Mutations in a minibinder against an Okeania phospholipase D-like protein

Target, a phospholipase D-like domain-containing protein from Okeania (possibly one domain of it): MREYLVKALTEAKNRLMIVSPSIKVNVVDKEFLSNLEATLRRKVKVYIIYGIKGSNSQNDDKSIKQLENLKANHKNLLFDKTENSHRKQIICDDKFAIVTSFNFLSFRADPNLTYRDELGVIIRDKQTIEDLFNSGINLII

Starting design, a 71-residue minibinder: MTLEELEELVKQAAEKFKVDPVAYVLTAGEPVKDAPSDAPARVKGKDGKTYVLRPSKSKDGTPIVTIELDN

A model of the two together, with the target as the first chain:
Amino acid sequence: MREYLVKALTEAKNRLMIVSPSIKVNVVDKEFLSNLEATLRRKVKVYIIYGIKGSNSQNDDKSIKQLENLKANHKNLLFDKTENSHRKQIICDDKFAIVTSFNFLSFRADPNLTYRDELGVIIRDKQTIEDLFNSGINLII
Amino acid sequence: MTLEELEELVKQAAEKFKVDPVAYVLTAGEPVKDAPSDAPARVKGKDGKTYVLRPSKSKDGTPIVTIELDN
């Protein structure tokens, strides 16, 4: 799934949305931050939305600080916490969206399926991409 | 379509491929049958539009369904 995150950061021309329940250090690494800053310098509107109110989700404080510093230096970055999202999604322009975590996890009993805890859905339908984007915006309003 | 409509569309695709949606996720996208597993499915959404669903995998082995409007 990392390849689609890199693709979205590299190819976005107008807008990029990333929604995640938490901020993890193995995702927000040097490569991610370098690609994100390049995206921001292309003047792409970037939305990074994270968090679940009352969750035991673990956010990496160093990674949050690094994203806050980028927000301070780039007016086209919205980096914000939400109270009401369990979804993981990436939206690149009107070209593709990626959604994971369709709540299939309660059926897992196999200890060897850590990478199989997710189903990835790639959406290329422009109207559905727009609907998902608007739903994502509502997380912060 | 909404997220709930999208989930229903994925479930219909799993039924069309003769796989349980939960079993599809648990098997990393491998069908439990002998029929070709990479064949696209055409399903009608609640919005009346026809979508083409294509099963695949990411580089890390995550099961993927790609959804495009049929046209």

At the starting site, the binder's third strand paired with a target strand, with backbone hydrogen bonds running from binder Pro63, Val65 and Ile67 to target Gly120, Ile122 and Arg124. The preceding binder loop met target Met1 and Glu3, and the binder's first helix rested against target Phe102 and Ile123. All structures, and every gain, loss or tie in binding, were computed rather than measured. Mutations were made only in the binder, each time on the best design so far, called the working design.

The Thr27→Trp, Thr62→Phe and Val65→Met mutant was expected to bind less avidly than the starting design. Thr62 had lain against target Met1 and Glu118, Val65 had paired with the target strand, and Thr27 had no lasting contact. All three side chains grew, so crowding was possible, but no reliable structure emerged to show it.

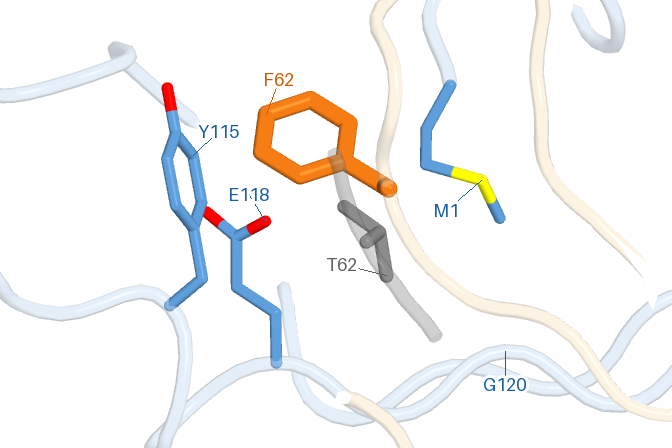
Thr62→Phe beside target Met1, Tyr115, Glu118 and Gly120, with the old side chain gray, the new one orange and target residues blue. Each close-up shows one of several predicted models, with close polar atoms joined by dashes; the discussion ignores those that don't recur across predictions.

The binder bearing Asp60→Val underperformed the working design in predicted binding. This loop aspartate had hydrogen-bonded to the backbone of target Met1. A valine side chain cannot make that bond, which may explain why the candidate could not be placed with confidence.

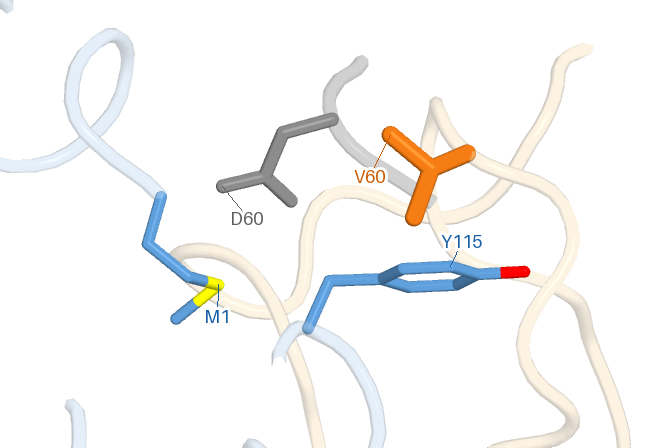
Asp60→Val laid onto the earlier design's pose, near target Met1 and Tyr115.

With Leu3→Val, Leu26→Thr, Ser58→Asn and Val65→Pro, predicted binding suffered greatly. Leu3 had touched target Phe102 and Ser58 target Met1, and the new complex was too uncertain to read. Proline lacks the amide hydrogen that Val65 used in strand pairing, making it a plausible cause, though it was not tested alone.

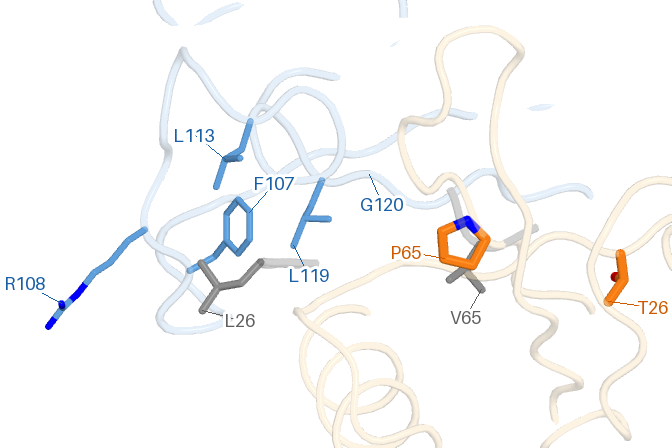
Val65→Pro and Leu26→Thr with target Phe107, Arg108, Leu113, Leu119 and Gly120.

The computed outcome of Glu30→Lys, Tyr51→Arg and Ser58→Ala was a more stable complex. In the second strand, Tyr51 had rested against target Asp125, whereas Arg51 formed a salt bridge with it. Ala58 kept serine's contact with target Met1, and position 30 had no steady partner before or after. The charge pair was the likeliest contributor, although it was not isolated. All three mutations entered the working design.

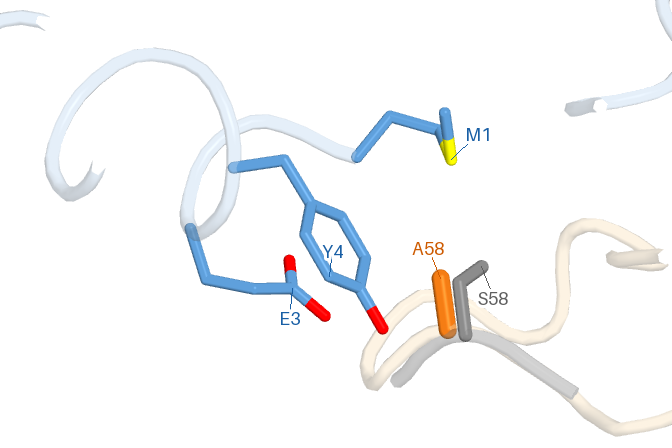
Ser58→Ala with target Met1, Glu3 and Tyr4.

In the Val10→Leu, Val19→Lys, Ala28→Ile and Thr50→Ile variant, predicted recognition of the target improved over the working design. In the first helix, Val10 had reached target Phe104, and the longer leucine reached Phe102 as well. Ile28 grazed target Asp117, while positions 19 and 50 made no lasting contact. Fuller cover of the aromatic patch may have helped, and all four mutations were carried forward.

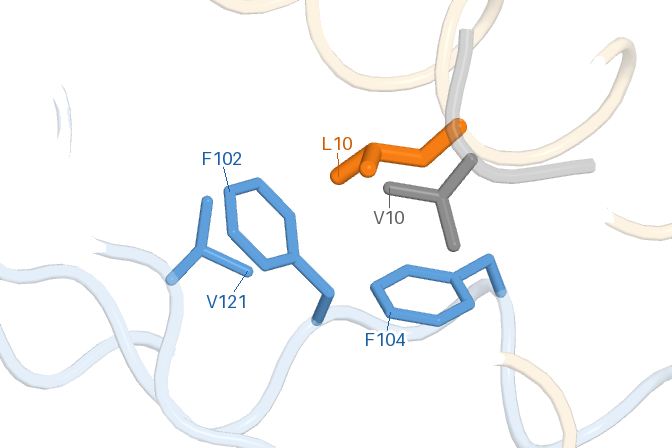
Val10→Leu with target Phe102, Phe104 and Val121.

Following Val25→Ala, the complex showed essentially unchanged binding in the prediction. This second-helix valine had only brushed target Leu119, so losing the contact apparently cost little. The working design kept Val25.

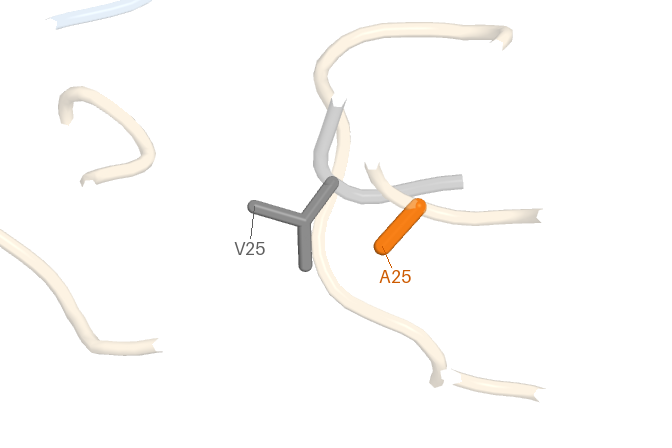
Val25→Ala, with no target residue close enough to be drawn.

The Leu3→Val mutant was expected to bind less avidly than the working design. Both side chains touched target Leu132, but the binder moved, and its Lys11 left target Phe107. The shorter, β-branched valine may have kept its contact at the expense of the rest of the first helix.

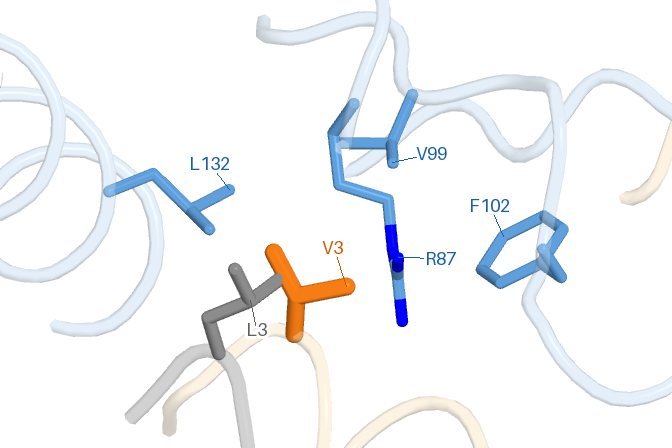
Leu3→Val with target Arg87, Val99, Phe102 and Leu132.

The binder bearing Met1→Ala, Leu10→Tyr and Lys11→Leu fell far short of the working design in predicted binding. Each position lost its target partners: Thr128 and Asp131 for position 1, Phe102 and Phe104 for position 10, and Phe107 for position 11. As the binder moved, its Leu3 and Leu6 also left target Leu132 and Ile123. A new contact between binder Thr62 and target Leu119 apparently could not make up for the loosened helix.

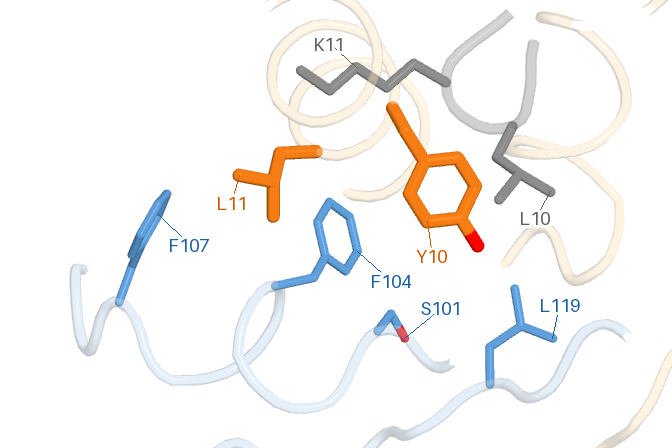
Leu10→Tyr and Lys11→Leu with target Ser101, Phe104, Phe107 and Leu119, the old binder laid onto the new pose.

With Leu10→Phe, Leu26→Gln and Glu68→Asp, modelled binding suffered. In a shifted pose, Phe10 kept target Phe102 but exchanged Phe104 for Leu119 and Val121, and Gln26 lost leucine's faint contact with target Leu119. Asp68 formed a salt bridge with target Arg124, which glutamate had simply leaned on, while binder Thr66 lost that arginine. A new salt bridge thus did not guarantee a better candidate.

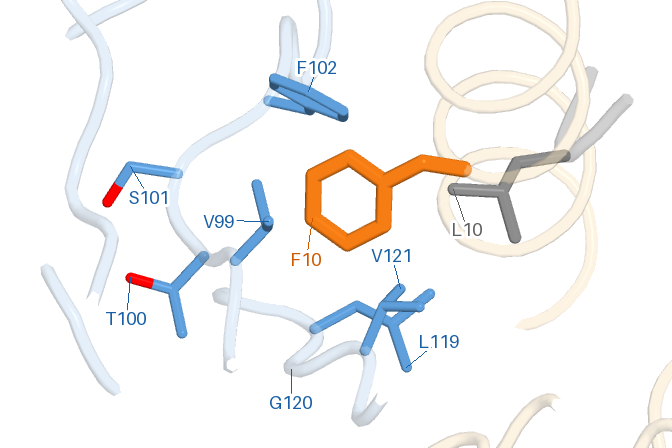
Leu10→Phe with target Val99 to Phe102 and Leu119 to Val121.

The computed outcome of Glu7→Gln, Leu26→Phe and Leu69→Ile was a much less stable complex. Glu7 had lain against target Phe102, Leu26 had skimmed target Leu119, and Leu69 had met target Asp125. The substitutions looked mild, but without a dependable structure the contacts could not explain the loss.

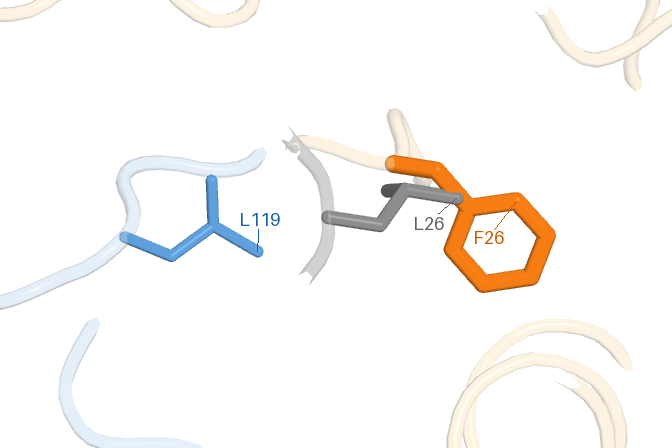
Leu26→Phe laid onto the earlier design's pose, near target Leu119.

In the Asp60→Thr variant, predicted recognition was far poorer than in the working design. No trustworthy pose remained to show whether the bond to the backbone of target Met1 survived. Threonine can hydrogen-bond, but like valine it is uncharged and β-branched, suggesting that the loop needed aspartate's charge, its shape or both.

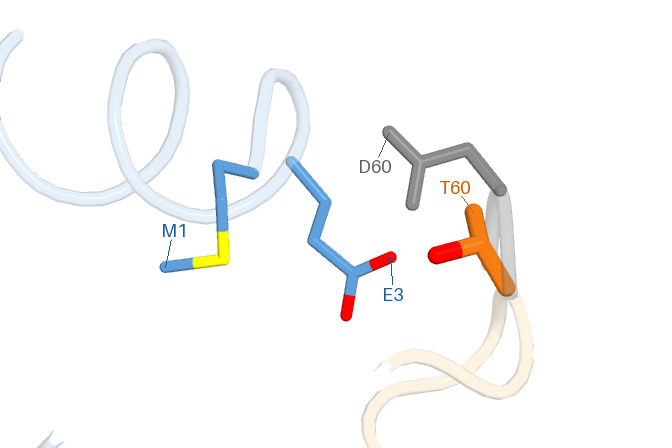
Asp60→Thr with target Met1 and Glu3.

Following Leu10→Phe alone, the complex showed impaired binding in the prediction. The ring settled on target Val99, Thr100, Ser101 and Val121 instead of Phe102 and Phe104, and the displaced binder's Met1 lost target Thr128 and Asp131. Every candidate with an aromatic residue here had shifted, so a ring may have been too bulky for leucine's place.

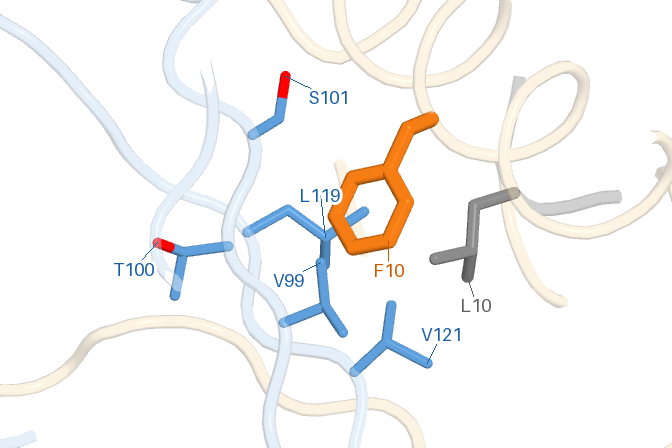
Leu10→Phe with target Val99, Thr100, Ser101, Leu119 and Val121, the old binder laid onto the new pose.

The Met1→Asn, Thr27→Glu and Val65→Phe mutant was expected to bind far less avidly than the working design. Asn1 lost the backbone hydrogen bonds to target Thr128 and Asp131, and Glu27 lost that to target Arg108. Phe65 preserved the strand pairing and added contact with target Val121. The binder moved, its Thr62 gaining target Leu119 and its Lys11 losing target Phe107. Gains along the strand seemed to be outweighed elsewhere.

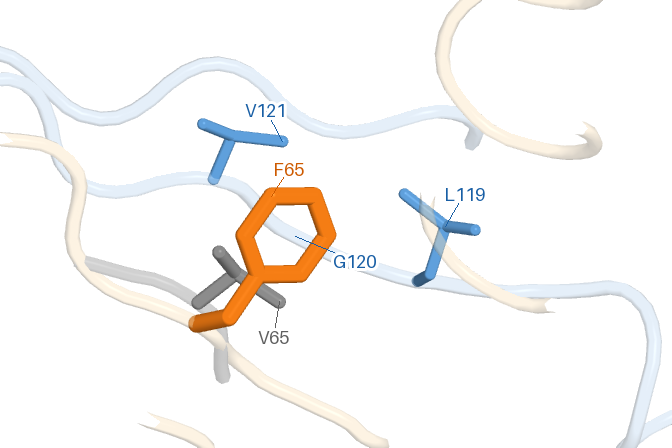
Val65→Phe with target Leu119, Gly120 and Val121.

The binder bearing Gly29→Ser, Arg51→Phe and Pro63→Ala was predicted to underperform the working design by a wide margin. Phe51 still touched target Asp125 but could not form the salt bridge. Ala63 kept the backbone bond to target Gly120, and position 29 remained without a steady partner. The pose changed, separating binder Met1, Lys11 and Leu69 from target Asp131, Phe107 and Asp125, respectively. The missing charge plausibly contributed, though the other mutations could not be excluded.

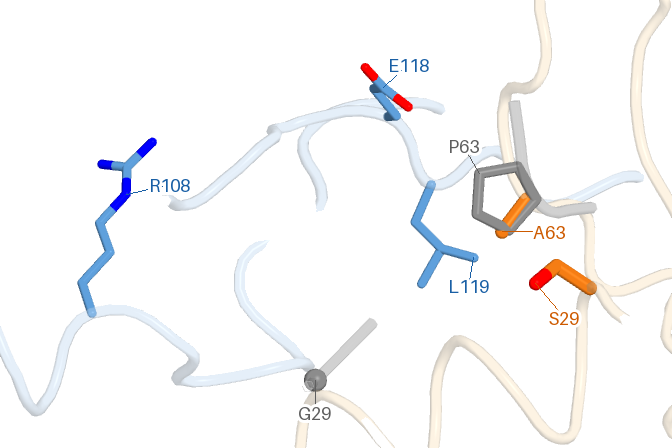
Pro63→Ala and Gly29→Ser with target Arg108, Glu118 and Leu119.

With Arg51→Lys, Lys59→Arg, Pro63→Gln and Ile64→Lys, predicted binding suffered severely. No credible arrangement of the complex emerged. The first two mutations conserved the positive charges that had faced target Asp125 and Glu3, while the others altered the pairing strand. Ile64 had nestled among target Met1, Tyr4 and Ile122, a largely nonpolar setting likely to disfavor lysine.

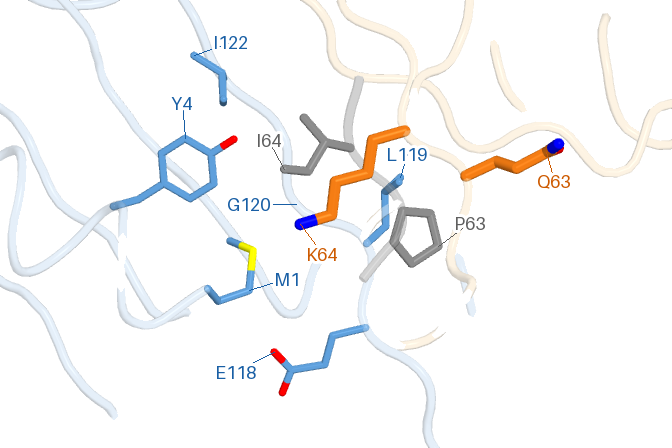
Ile64→Lys and Pro63→Gln laid onto the earlier design's pose, near target Met1, Tyr4, Glu118 to Gly120 and Ile122.

The computed outcome of Ile64→Gln was a strongly destabilized complex. Glutamine stayed against target Tyr4 and Ile122 and even hydrogen-bonded to the tyrosine, but binder positions 58, 60 and 64 all lost target Met1. Binder Lys11 also left target Phe107, while binder Leu6, Val22 and Leu26 picked up target Thr128, Phe107 and Tyr115. Isoleucine's nonpolar bulk probably held together the cluster around the target's first residue.

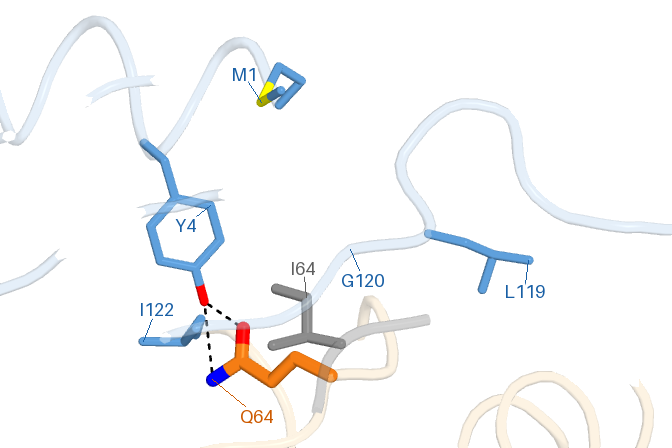
Ile64→Gln with target Met1, Tyr4, Leu119, Gly120 and Ile122.

In the Pro31→Ile variant, predicted recognition was greatly improved over the working design. Neither residue steadily touched the target, so the effect appeared indirect: removing a proline may have let the second helix adopt a more regular shape. The binder repositioned, bringing its Pro21 against target Asp131, Leu132 and Ser135, while its Met1 and Leu3 gave up their contacts with that target helix. Ile31 joined the working design.

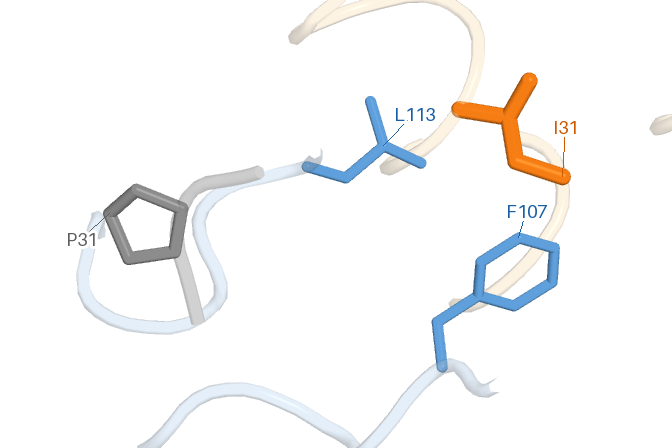
Pro31→Ile with target Phe107 and Leu113, the old binder laid onto the new pose.

Following Arg51→Tyr, Asp60→Glu and Val65→Ile, the complex showed heavily impaired binding in the prediction. The binder could not be reliably positioned. Tyrosine removed the charge paired with target Asp125, glutamate lengthened the side chain bonded to target Met1, and isoleucine added bulk in the paired strand. Any of these could have mattered.

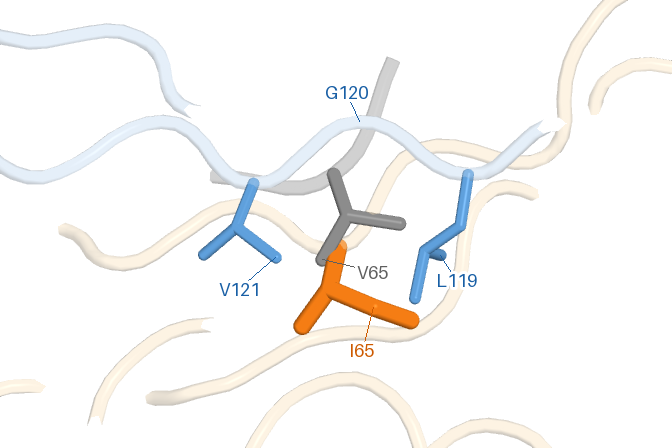
Val65→Ile with target Leu119, Gly120 and Val121.

The Leu9→Val, Gly29→Pro and Glu68→Asp mutant was expected to bind much less avidly than the working design. Position 9 had no steady partner, Pro29 lost glycine's light touch on target Leu119 and Val121, and Asp68 again formed a salt bridge with target Arg124. The pose moved, and although binder Thr62 gained target Leu119, binder Val22, Leu26 and Lys33 lost target Arg87, Thr100 and Leu119. Those losses all lay in the second helix, consistent with distortion by proline.

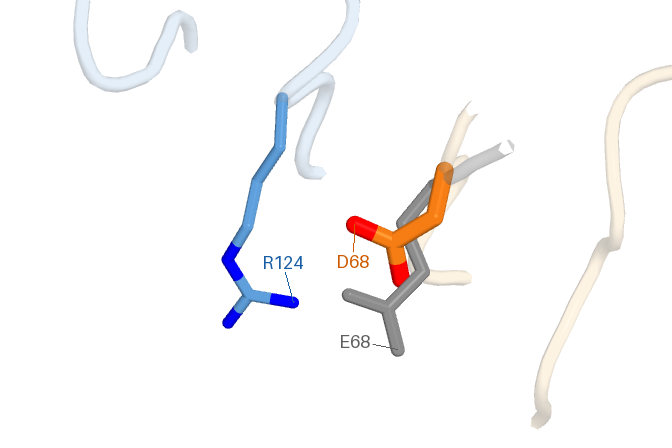
Glu68→Asp with target Arg124.

The best design overall was the Pro31→Ile candidate, which also carried Val10→Leu, Val19→Lys, Ala28→Ile, Glu30→Lys, Thr50→Ile, Tyr51→Arg and Ser58→Ala. It was predicted to bind far better than the start, with a confidently modelled interface.

Final design: MTLEELEELLKQAAEKFKKDPVAYVLTIGKIVKDAPSDAPARVKGKDGKIRVLRPSKAKDGTPIVTIELDN

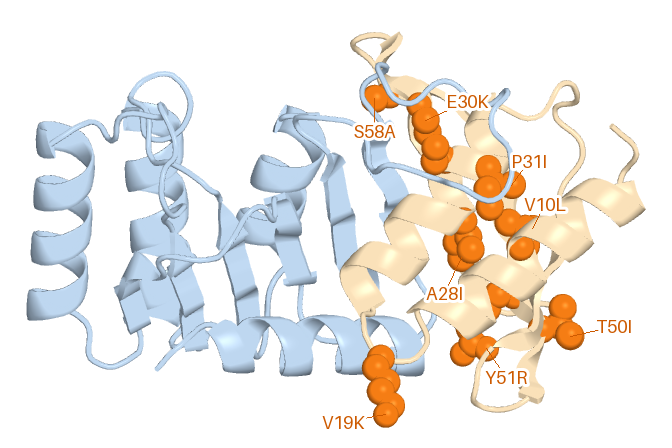
The whole final complex, with the target pale blue, the binder pale orange and side chains that differ from the start as orange spheres.

For this target, the predictions favored a binder strand paired through positions 63, 65 and 67 with target Gly120, Ile122 and Arg124. Every candidate that replaced Val65 fared worse, though none changed it alone. Around target Met1, single mutations supported a nonpolar isoleucine at binder position 64 and a hydrogen-bonding aspartate at 60, with Ala58 and Thr62 alongside. The target's acidic residues were met by positive side chains: Arg51 paired with Asp125, and in the final model Lys33 paired with Asp117 and Lys46 with Asp131.

The predictions also favored a second helix without proline at 31, and probably at 29. In the final pose, its Pro21 lay on the target helix bearing Leu132, its Val22 on target Arg87, and its Val25 and Leu26 across target Val99, Thr100, Leu105 and Ile123. In the earlier pose, leucine was preferred to valine at binder position 3 and to phenylalanine at 10, though neither position belonged to the final interface. The changes to avoid were polar residues at 64, replacement of Asp60 or Arg51, aromatic rings at 10, and any new hydrogen bond or salt bridge that came at the cost of established packing.